# Variants of a minibinder against a Bacteroides peptidase domain protein

The target is a peptidase S24/S26A/S26B/S26C domain-containing protein from Bacteroides.

Target sequence: MERAIDRLLQFIEYLKKSEGEVKNAKVFEKKCGLSNGYIANSKKSNGSIGSDTIAKILSSFPQLNVEWICTGRGDMLKKGMAFFSEILGSRNVSIETARDNSMFPVIEQGSMVAVSQEPENELICGQIYAIYMPDDSIFFRYVSKVESAKILVVPANREPQYGTGQELNKKKIKEIKRVVGVVKSFL

Starting minibinder: SNLTREEKRELFKGELVPHLNEYLKIAQKAEKGEGLEEVKRLLDALDDYKDIVRAAMGPGDEPLEMMEMMATIMQRPLRGMKKKLQ

A model of the two together, with the target as the first chain:
């Protein structure tokens, strides 16, 4: 039978991979304000974790799901936190907020959209791009056709207000960058 | 002010995104051994953000609790970067 301390060790192993600053159980104990050897003592006994200790752990690592640590039910992390941790470890991305539903249902209004900062040599038809305009507005579209001076961009949302597509002059676009991920609004 | 729960959620989510983008830029600079002052400023900005969120939070305001948590999670690797750059 898996015990609470066994799940805590799984969480520590996750932290080693995702944060780097938690190298072992001793560092984890120190960061949470636990006594030296707390984990080793719990392993030797019944493998339980007291409620005050859980509170200390959550104070330092609030992404931990309390139902999971106590019961094993549900996910190790609170909803959305695994992707958030992936964002924090990412290179050459930025985050934009989707301000309308023009890409619904692929990108819902309010979603955090991960946008590549990698240099793009050529636009790839069928991919989603963040399109930056000189007035600092940003919108998201599929690129469906690329010509020498123009691109055809298409919304995912079929509602009439978004139309069926529009041609954009490349010279009137400030920047165009590939979308590499979307976090559906969970807040 | 007496913002609705939804208005608070959108306001504080909108303020979190710039902090996250600054984190991503700082993390790249820190890999090069640079950006100590930016790390310090972002740590302070996240403390201020958490104070404002906490002050606006009512009982059971799960979205605001999650935003405070995201700020806390960002601060841990920032403290590690600060230590390495000092």
């Amino acid at each position: 039978m898996e015990r609470a301390i066994d799940r805590l060790l799984q969480f520590i192993e996750y932290l080693k991979k995702s944060e780097g600053e938690v190298k072992n159980a001793k560092v984890f104990e120190k960061k949470c304000g636990l006594s030296n050897g707390y984990i080793a003592n719990s392993k030797k006994s019944n493998g339980s974790i007291g409620s005050d200790t859980i509170a200390k752990i959550l104070s330092s690592f609030p992404q931990l799901n309390v139902e999971w640590i106590c019961t094993g039910r549900g996910d190790m992390l609170k909803k959305g936190m695994a992707f958030f941790s992936e964002i924090l470890g990412s290179r050459n991305v930025s985050i934009e907020t989707a301000r309308d539903n023009s890409m619904f249902p692929v990108i819902e209004q309010g979603s955090m959209v991960a946008v590549s900062q990698e240099p793009e040599n050529e636009l790839i038809c069928g991919q989603i791009y963040a399109i930056y305009m000189p007035d600092d507005s940003i919108f998201f579209r599929y690129v469906s056709k690329v010509e020498s001076a123009k691109i055809l961009v298409v919304p995912a949302n079929r509602e009439p207000q978004y139309g069926t597509g529009q041609e954009l002059n490349k010279k009137k676009i400030k920047e165009i960058k590939r979308v590499v991920g979307v976090v559906k609004s969970f807040l | 002010s007496n913002l609705t729960r939804e208005e608070k959620r959108e306001l504080f989510k909108g303020e979190l995104v710039p902090h996250l983008n600054e984190y991503l830029k700082i993390a790249q600079k820190a890999e090069k051994g640079e950006g100590l002052e930016e790390v310090k400023r972002l740590l302070d900005a996240l403390d201020d953000y958490k104070d404002i969120v906490r002050a606006a939070m009512g009982p059971g305001d799960e979205p605001l609790e999650m935003m405070e948590m995201m700020a806390t999670i960002m601060q841990r690797p920032l403290r590690g970067m600060k230590k390495k750059l000092q």

All structures and effects on binding described here are computed by a model, not measured.

1. The first candidate changes binder Leu20 to Glu and Glu31 to Asn. In helix 1, Leu20 rests against target Phe84, Ile87 and Ile95, while Glu31 forms a salt bridge with target Arg91. The candidate ranks far worse, and the start remains the running best. The model finds no reliable bound structure. A charge in a hydrophobic patch is the likely problem, though losing the salt bridge may contribute.

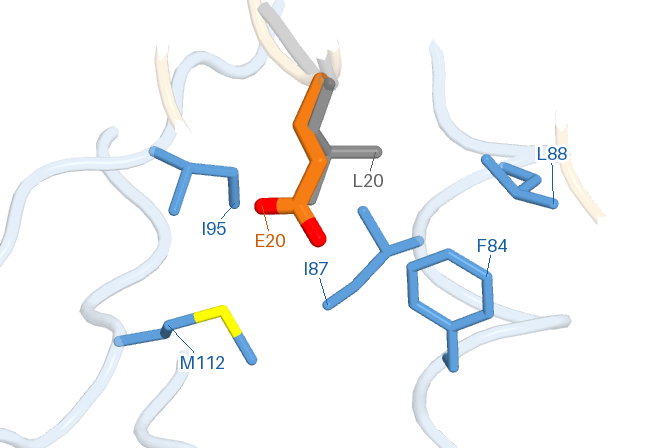
Leu20 to Glu, with the old side chain in gray, the new one overlaid in orange, and target Phe84, Ile87 and Ile95 in blue. Each close-up shows one of several predicted models, with close polar atoms joined by dashes; the text follows the consensus of the predictions, so the two can differ.

2. Binder Lys13 to Asp is paired with Gly80 to Ser. Lys13 hydrogen-bonds to the backbone of target Gly110, and Gly80, in helix 3, grazes target Glu21. The pair is predicted to be beneficial and is carried forward. Asp13 hydrogen-bonds to target Thr97, Ser80 leans on Glu21, and binder Phe12 and Arg5 gain contacts. Either mutation could be responsible.

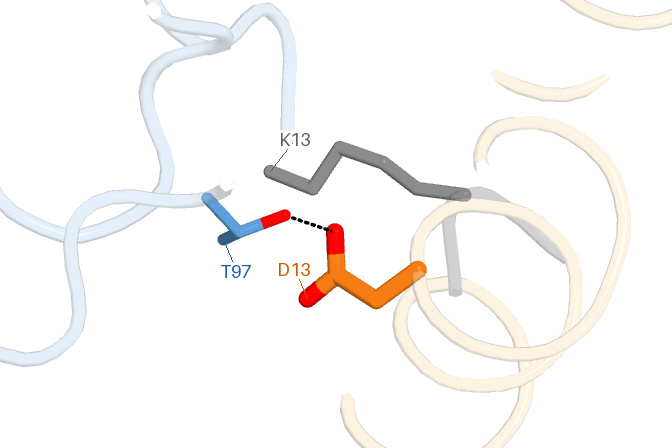
Lys13 to Asp, beside target Thr97.

3. Next is binder Arg5 to Val, at a helix 1 residue that hydrogen-bonds to the backbone of target Leu187. The ranking hardly moves, so Arg5 stays. Valine makes no lasting contact, while binder Lys8 now reaches Leu187. The arginine's bond appears dispensable.

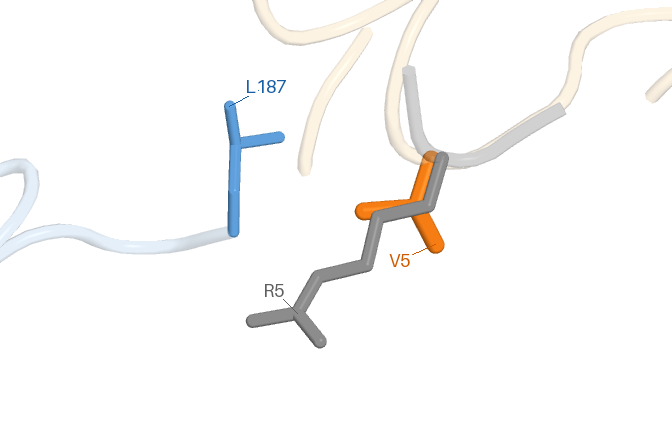
Arg5 to Val, near target Leu187.

4. In binder helix 3, Ile73 to Met replaces a side chain touching target Pro62, Gln63 and Phe84. This candidate ranks better and becomes the running best. Met73 keeps Gln63 and Phe84 but trades Pro62 for target Ser85 and Leu88. Longer and unbranched, methionine probably fits more closely along the target helix.

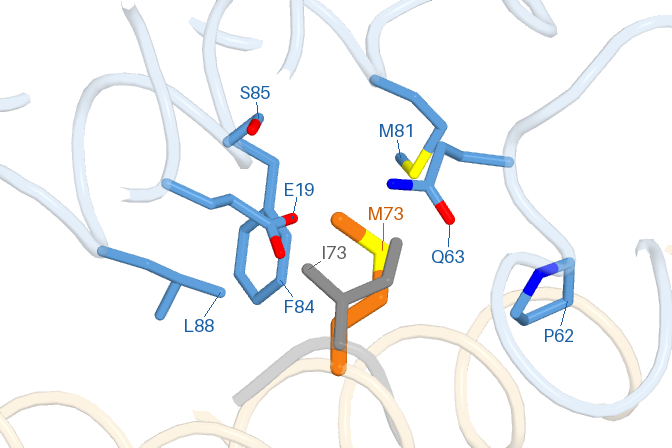
Ile73 to Met, among target Gln63, Phe84, Ser85 and Leu88.

5. Binder Asp13 to His and Leu24 to Ile alter the residues contacting target Thr97 and Ile87, respectively. The result is expected to be a weaker binder and is set aside. His13 still bonds to Thr97 and adds the backbone of target Gly110. Ile24 shifts to target Arg91, and binder Gln28 loses its bond to target Asn92. Poorer hydrophobic packing could explain the decline, as could removing the aspartate's charge.

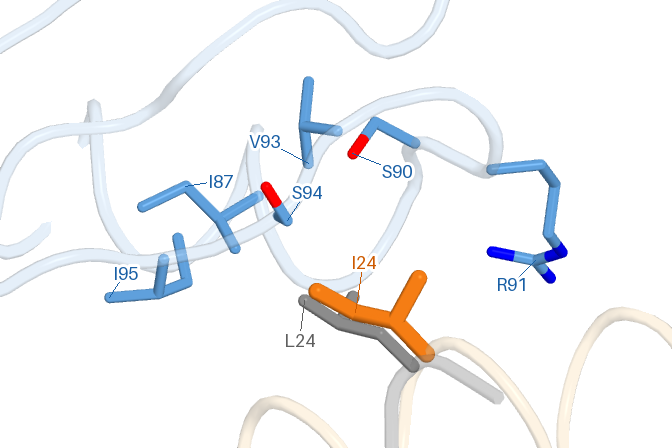
Leu24 to Ile, with target Ile87, Arg91 and Ile95.

6. Binder Pro63 to Ile changes a helix 3 residue lying against Phe186 and Leu187 at the end of the target chain. The mutation is predicted to be neutral and is not kept. Ile63 touches only Leu187, and binder Met67 loses both partners. A new contact between binder Met74 and target Phe84 may compensate.

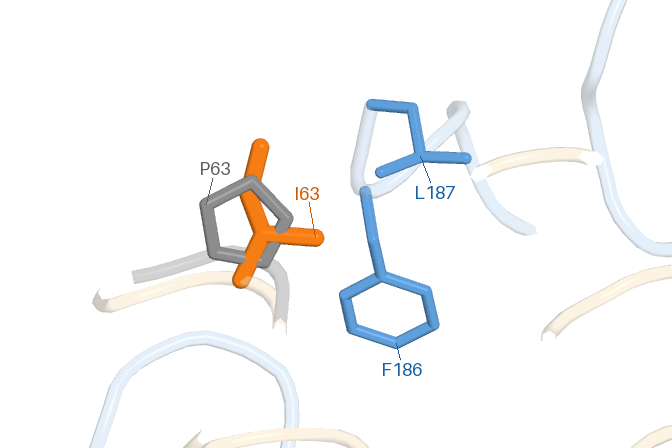
Pro63 to Ile, beside target Phe186 and Leu187.

7. This candidate combines binder Phe12 to Met with Leu24 to Phe. Phe12 sits against target Met112 and Phe186, and Leu24 against target Ile87. It ranks level with the running best, which stands. Met12 keeps the same partners, and Phe24 extends to target Val93 and Ile95. Any gain may be offset elsewhere, since binder Asp13 loses its hydrogen bond and binder Leu20 leaves Ile87.

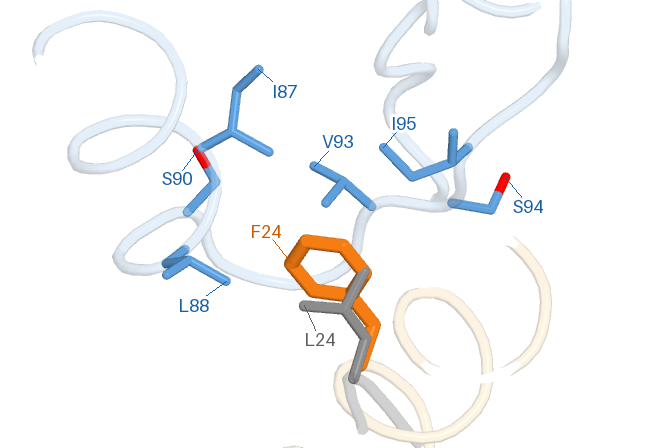
Leu24 to Phe, among target Ile87, Val93 and Ile95.

8. Binder Asp13 to Thr replaces the carboxylate bonded to target Thr97. By the model, binding is about as likely as before, and Asp13 is retained. Threonine touches Thr97 without a hydrogen bond, suggesting that neither that bond nor the negative charge is essential.

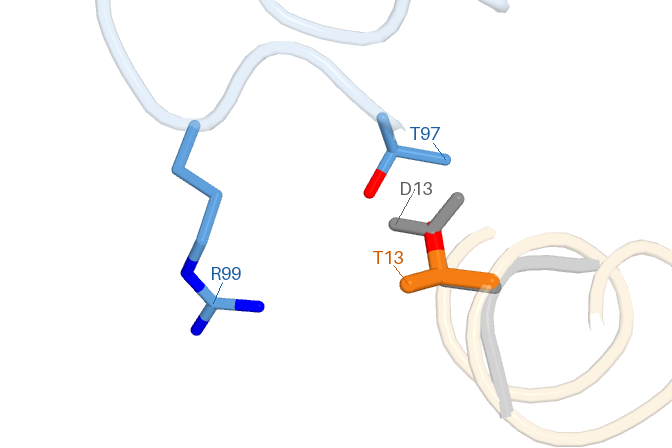
Asp13 to Thr, near target Thr97 and Arg99.

9. Binder Glu31 to Asp comes with Met74 to Val. Glu31 pairs with target Arg91, while Met74, in helix 3, only brushes target Phe84 and Leu88. The predicted effect is neutral, and neither is adopted. The shorter acid preserves the salt bridge and Val74 meets Leu88, so conserved chemistry probably explains the tolerance.

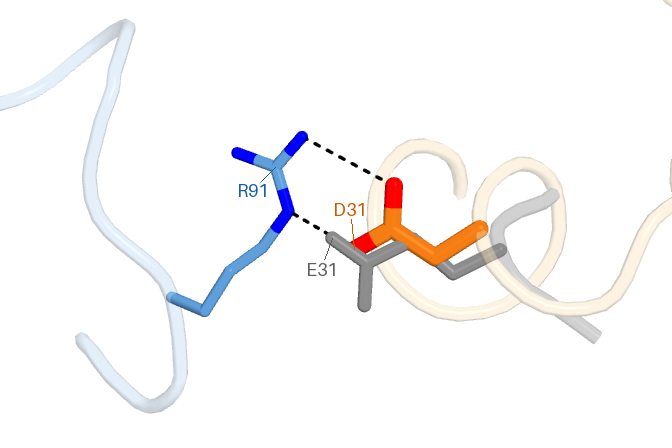
Glu31 to Asp, beside target Arg91.

10. In binder helix 1, Asn21 to Arg replaces an amide that lies against target Ile95 and bonds to its backbone. The mutation is predicted to be deleterious and is dropped. Arginine keeps the bond but loses the packing. Binder Val17 also leaves Ile95, and binder Asp13 loses its hydrogen bond, so the long side chain may unsettle the fit against this target strand.

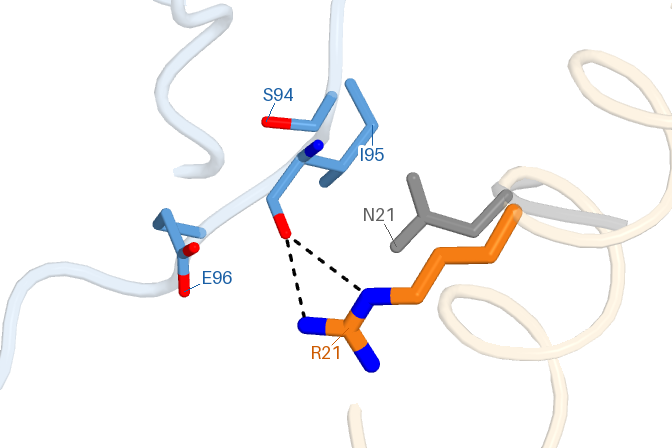
Asn21 to Arg, along target Ser94, Ile95 and Glu96.

11. Binder Leu20 to Glu now accompanies Ala27 to Glu. Leu20 contacts target Phe84, Ile87 and Ile95, whereas Ala27 scarcely reaches target Arg91. By the model, this candidate is far less likely to bind, and it is discarded. No dependable complex emerges. As in candidate 1, the cost of burying a carboxylate is a plausible cause.

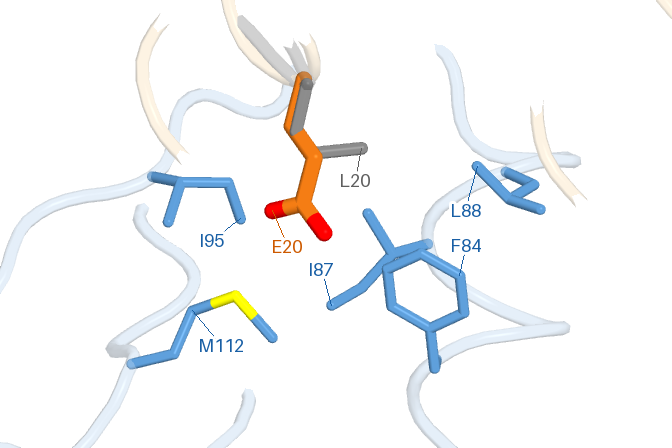
Leu20 to Glu, overlaid among target Phe84, Ile87 and Ile95.

12. Binder Arg9 to Ala and Met70 to Ala shorten side chains in helices 1 and 3. Arg9 touches target Leu187, and Met70 spans target Met81, Phe84 and Phe186. The candidate ranks worse, so both originals stay. Ala9 hardly reaches Leu187, and Ala70 retains only Phe84. Lost packing is the likely reason, though each mutation's share is unknown.

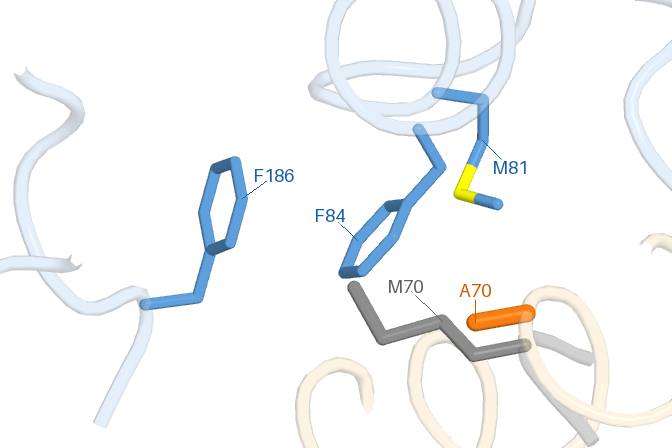
Met70 to Ala, with target Met81, Phe84 and Phe186.

13. Binder Ser80 to Ala removes the hydroxyl from a residue resting on target Glu21. The ranking is essentially unchanged, and the running best holds. Alanine only skims Glu21, which suggests that this contact contributes little.

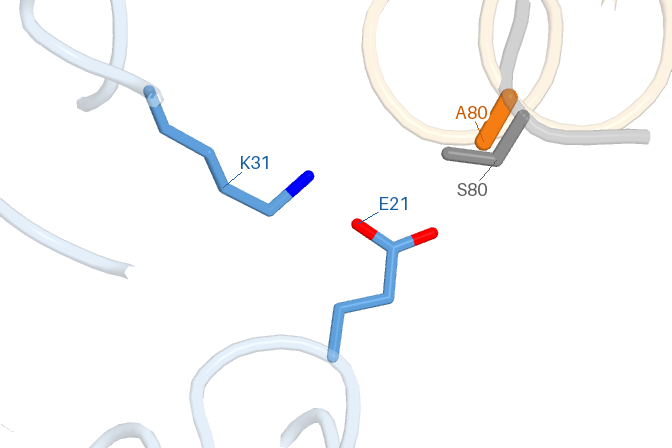
Ser80 to Ala, near target Glu21 and Lys31.

14. Binder Phe12 to Tyr adds a hydroxyl to the ring touching target Met112 and Phe186. Predicted binding is similar, and Phe12 remains. Tyrosine keeps Met112 and exchanges Phe186 for target Leu187. Together with candidate 7, this suggests that several large side chains can serve here.

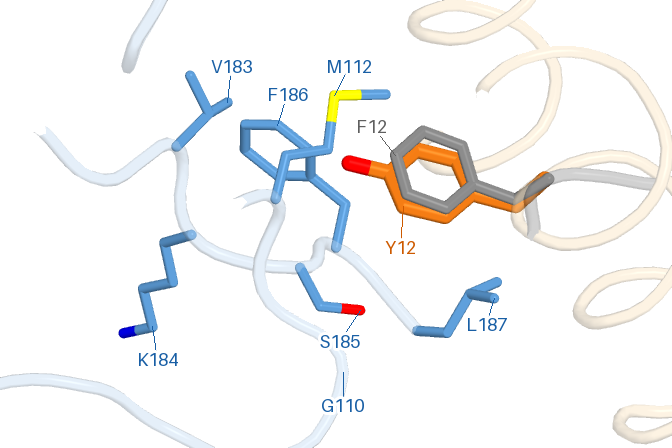
Phe12 to Tyr, among target Met112, Phe186 and Leu187.

15. Binder Leu20 to Arg is combined with Ala27 to Glu. The leucine nestles among target Phe84, Ile87 and Ile95, and the alanine grazes target Arg91. A far weaker binder is expected, so neither is kept. The model cannot place it with confidence. Charge of either sign seems unsuitable at position 20, although that position is never mutated alone.

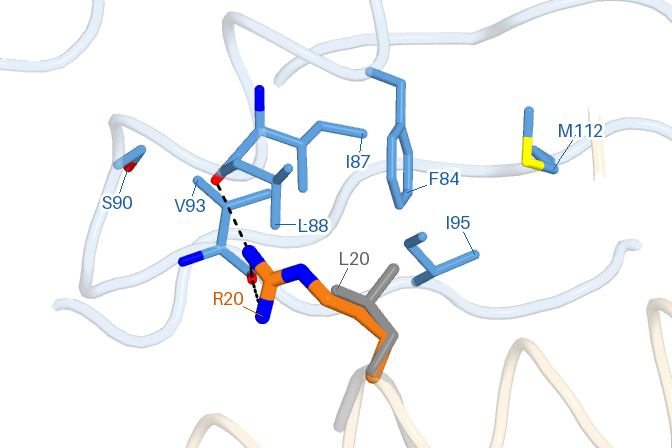
Leu20 to Arg, with target Phe84, Ile87 and Ile95.

16. In binder helix 3, Arg76 to Gln joins Ser80 to Gly. Arg76 forms a salt bridge with target Glu19, bonds to the backbone of target Ser60 and lies against target Phe61, while Ser80 touches target Glu21. The candidate ranks better and becomes the running best. Gln76 gives up the salt bridge, keeps the other contacts and hydrogen-bonds to target Gln63. Gly80 makes only glancing contact. Since alanine at position 80 is neutral, the fit of the smaller amide is the likelier cause, but it is not isolated.

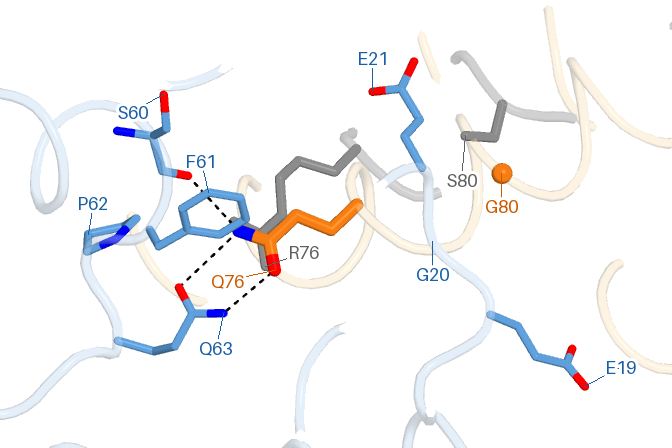
Arg76 to Gln and Ser80 to Gly, with target Glu19, Glu21, Ser60, Phe61 and Gln63.

17. Binder Asn21 to Leu and Gln76 to Asn change the amides that hydrogen-bond to target Ile95 and to target Ser60 and Gln63, respectively. The pair is predicted to be strongly deleterious and is rejected. Leu21 touches Ile95, but its side chain cannot hydrogen-bond. Asn76 holds Ser60 yet loses Gln63 and target Phe61, probably because it is too short. Either site could drive the decline.

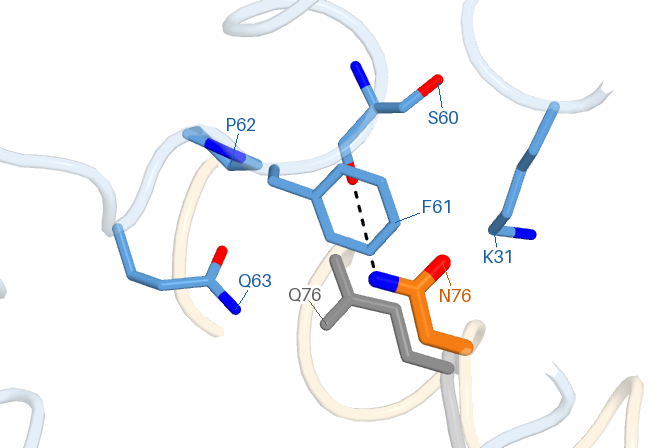
Gln76 to Asn, beside target Ser60, Phe61 and Gln63.

18. Binder Tyr23 to Val is paired with Pro63 to Phe. Tyr23, in helix 1, covers target Leu88 and bonds to its backbone, while Pro63 meets target Phe186 and Leu187. The candidate ranks far worse, leaving the running best in place. Val23 loses the bond and nearly all contact with Leu88. Phe63 touches only Leu187, and binder Phe12 and Met67 lose Phe186. Isoleucine is tolerated at position 63, so the missing tyrosine ring, the bulkier phenylalanine or both may be responsible.

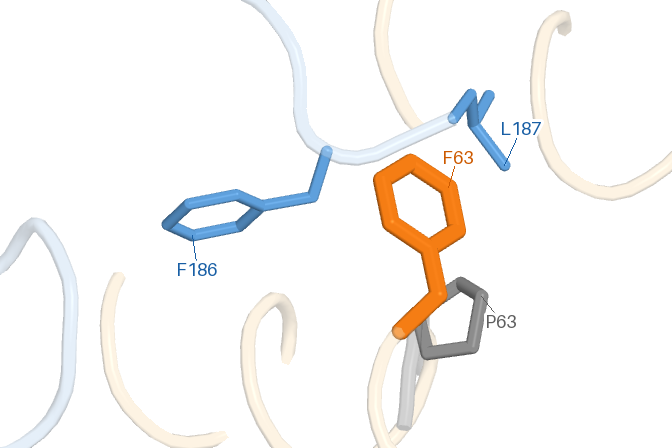
Pro63 to Phe, near target Phe186 and Leu187.

The best design overall is candidate 16, which carries Lys13 to Asp, Ile73 to Met and Arg76 to Gln. It ranks far better than the start, and its interface is predicted with confidence.

Final sequence: SNLTREEKRELFDGELVPHLNEYLKIAQKAEKGEGLEEVKRLLDALDDYKDIVRAAMGPGDEPLEMMEMMATMMQQPLRGMKKKLQ

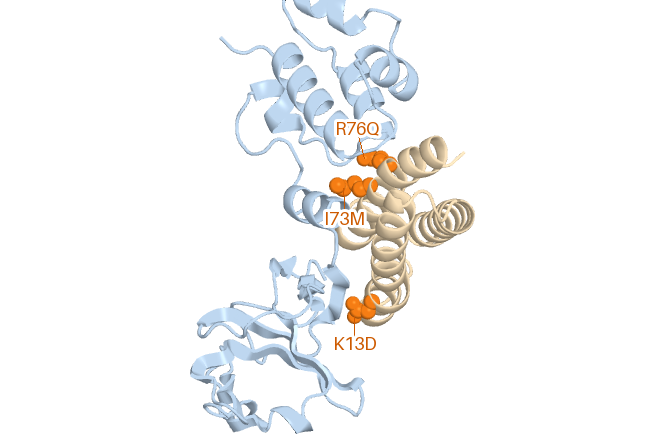
The final complex, with the target in pale blue, the binder in pale orange and the side chains that differ from the start as orange spheres.

Against this target, the predictions favor a hydrophobic core. Binder Leu20 covers target Phe84, Ile87 and Ile95, while flexible methionines at binder positions 70 and 73 meet target Met81 and Phe84. Large side chains flank them, with binder Phe12 on target Met112 and binder Tyr23 on target Leu88.

Around that core, the model prefers amides of suitable reach: binder Asn21 for the backbone of target Ile95, and binder Gln76 for target Ser60 and Gln63. Asp or Thr suits binder position 13, either acid serves at 31, and positions 5 and 80 appear permissive. The predictions argue most consistently against charge at binder position 20, and directly against arginine at 21. Paired mutations also caution against shortening binder residues 23, 70 and 76.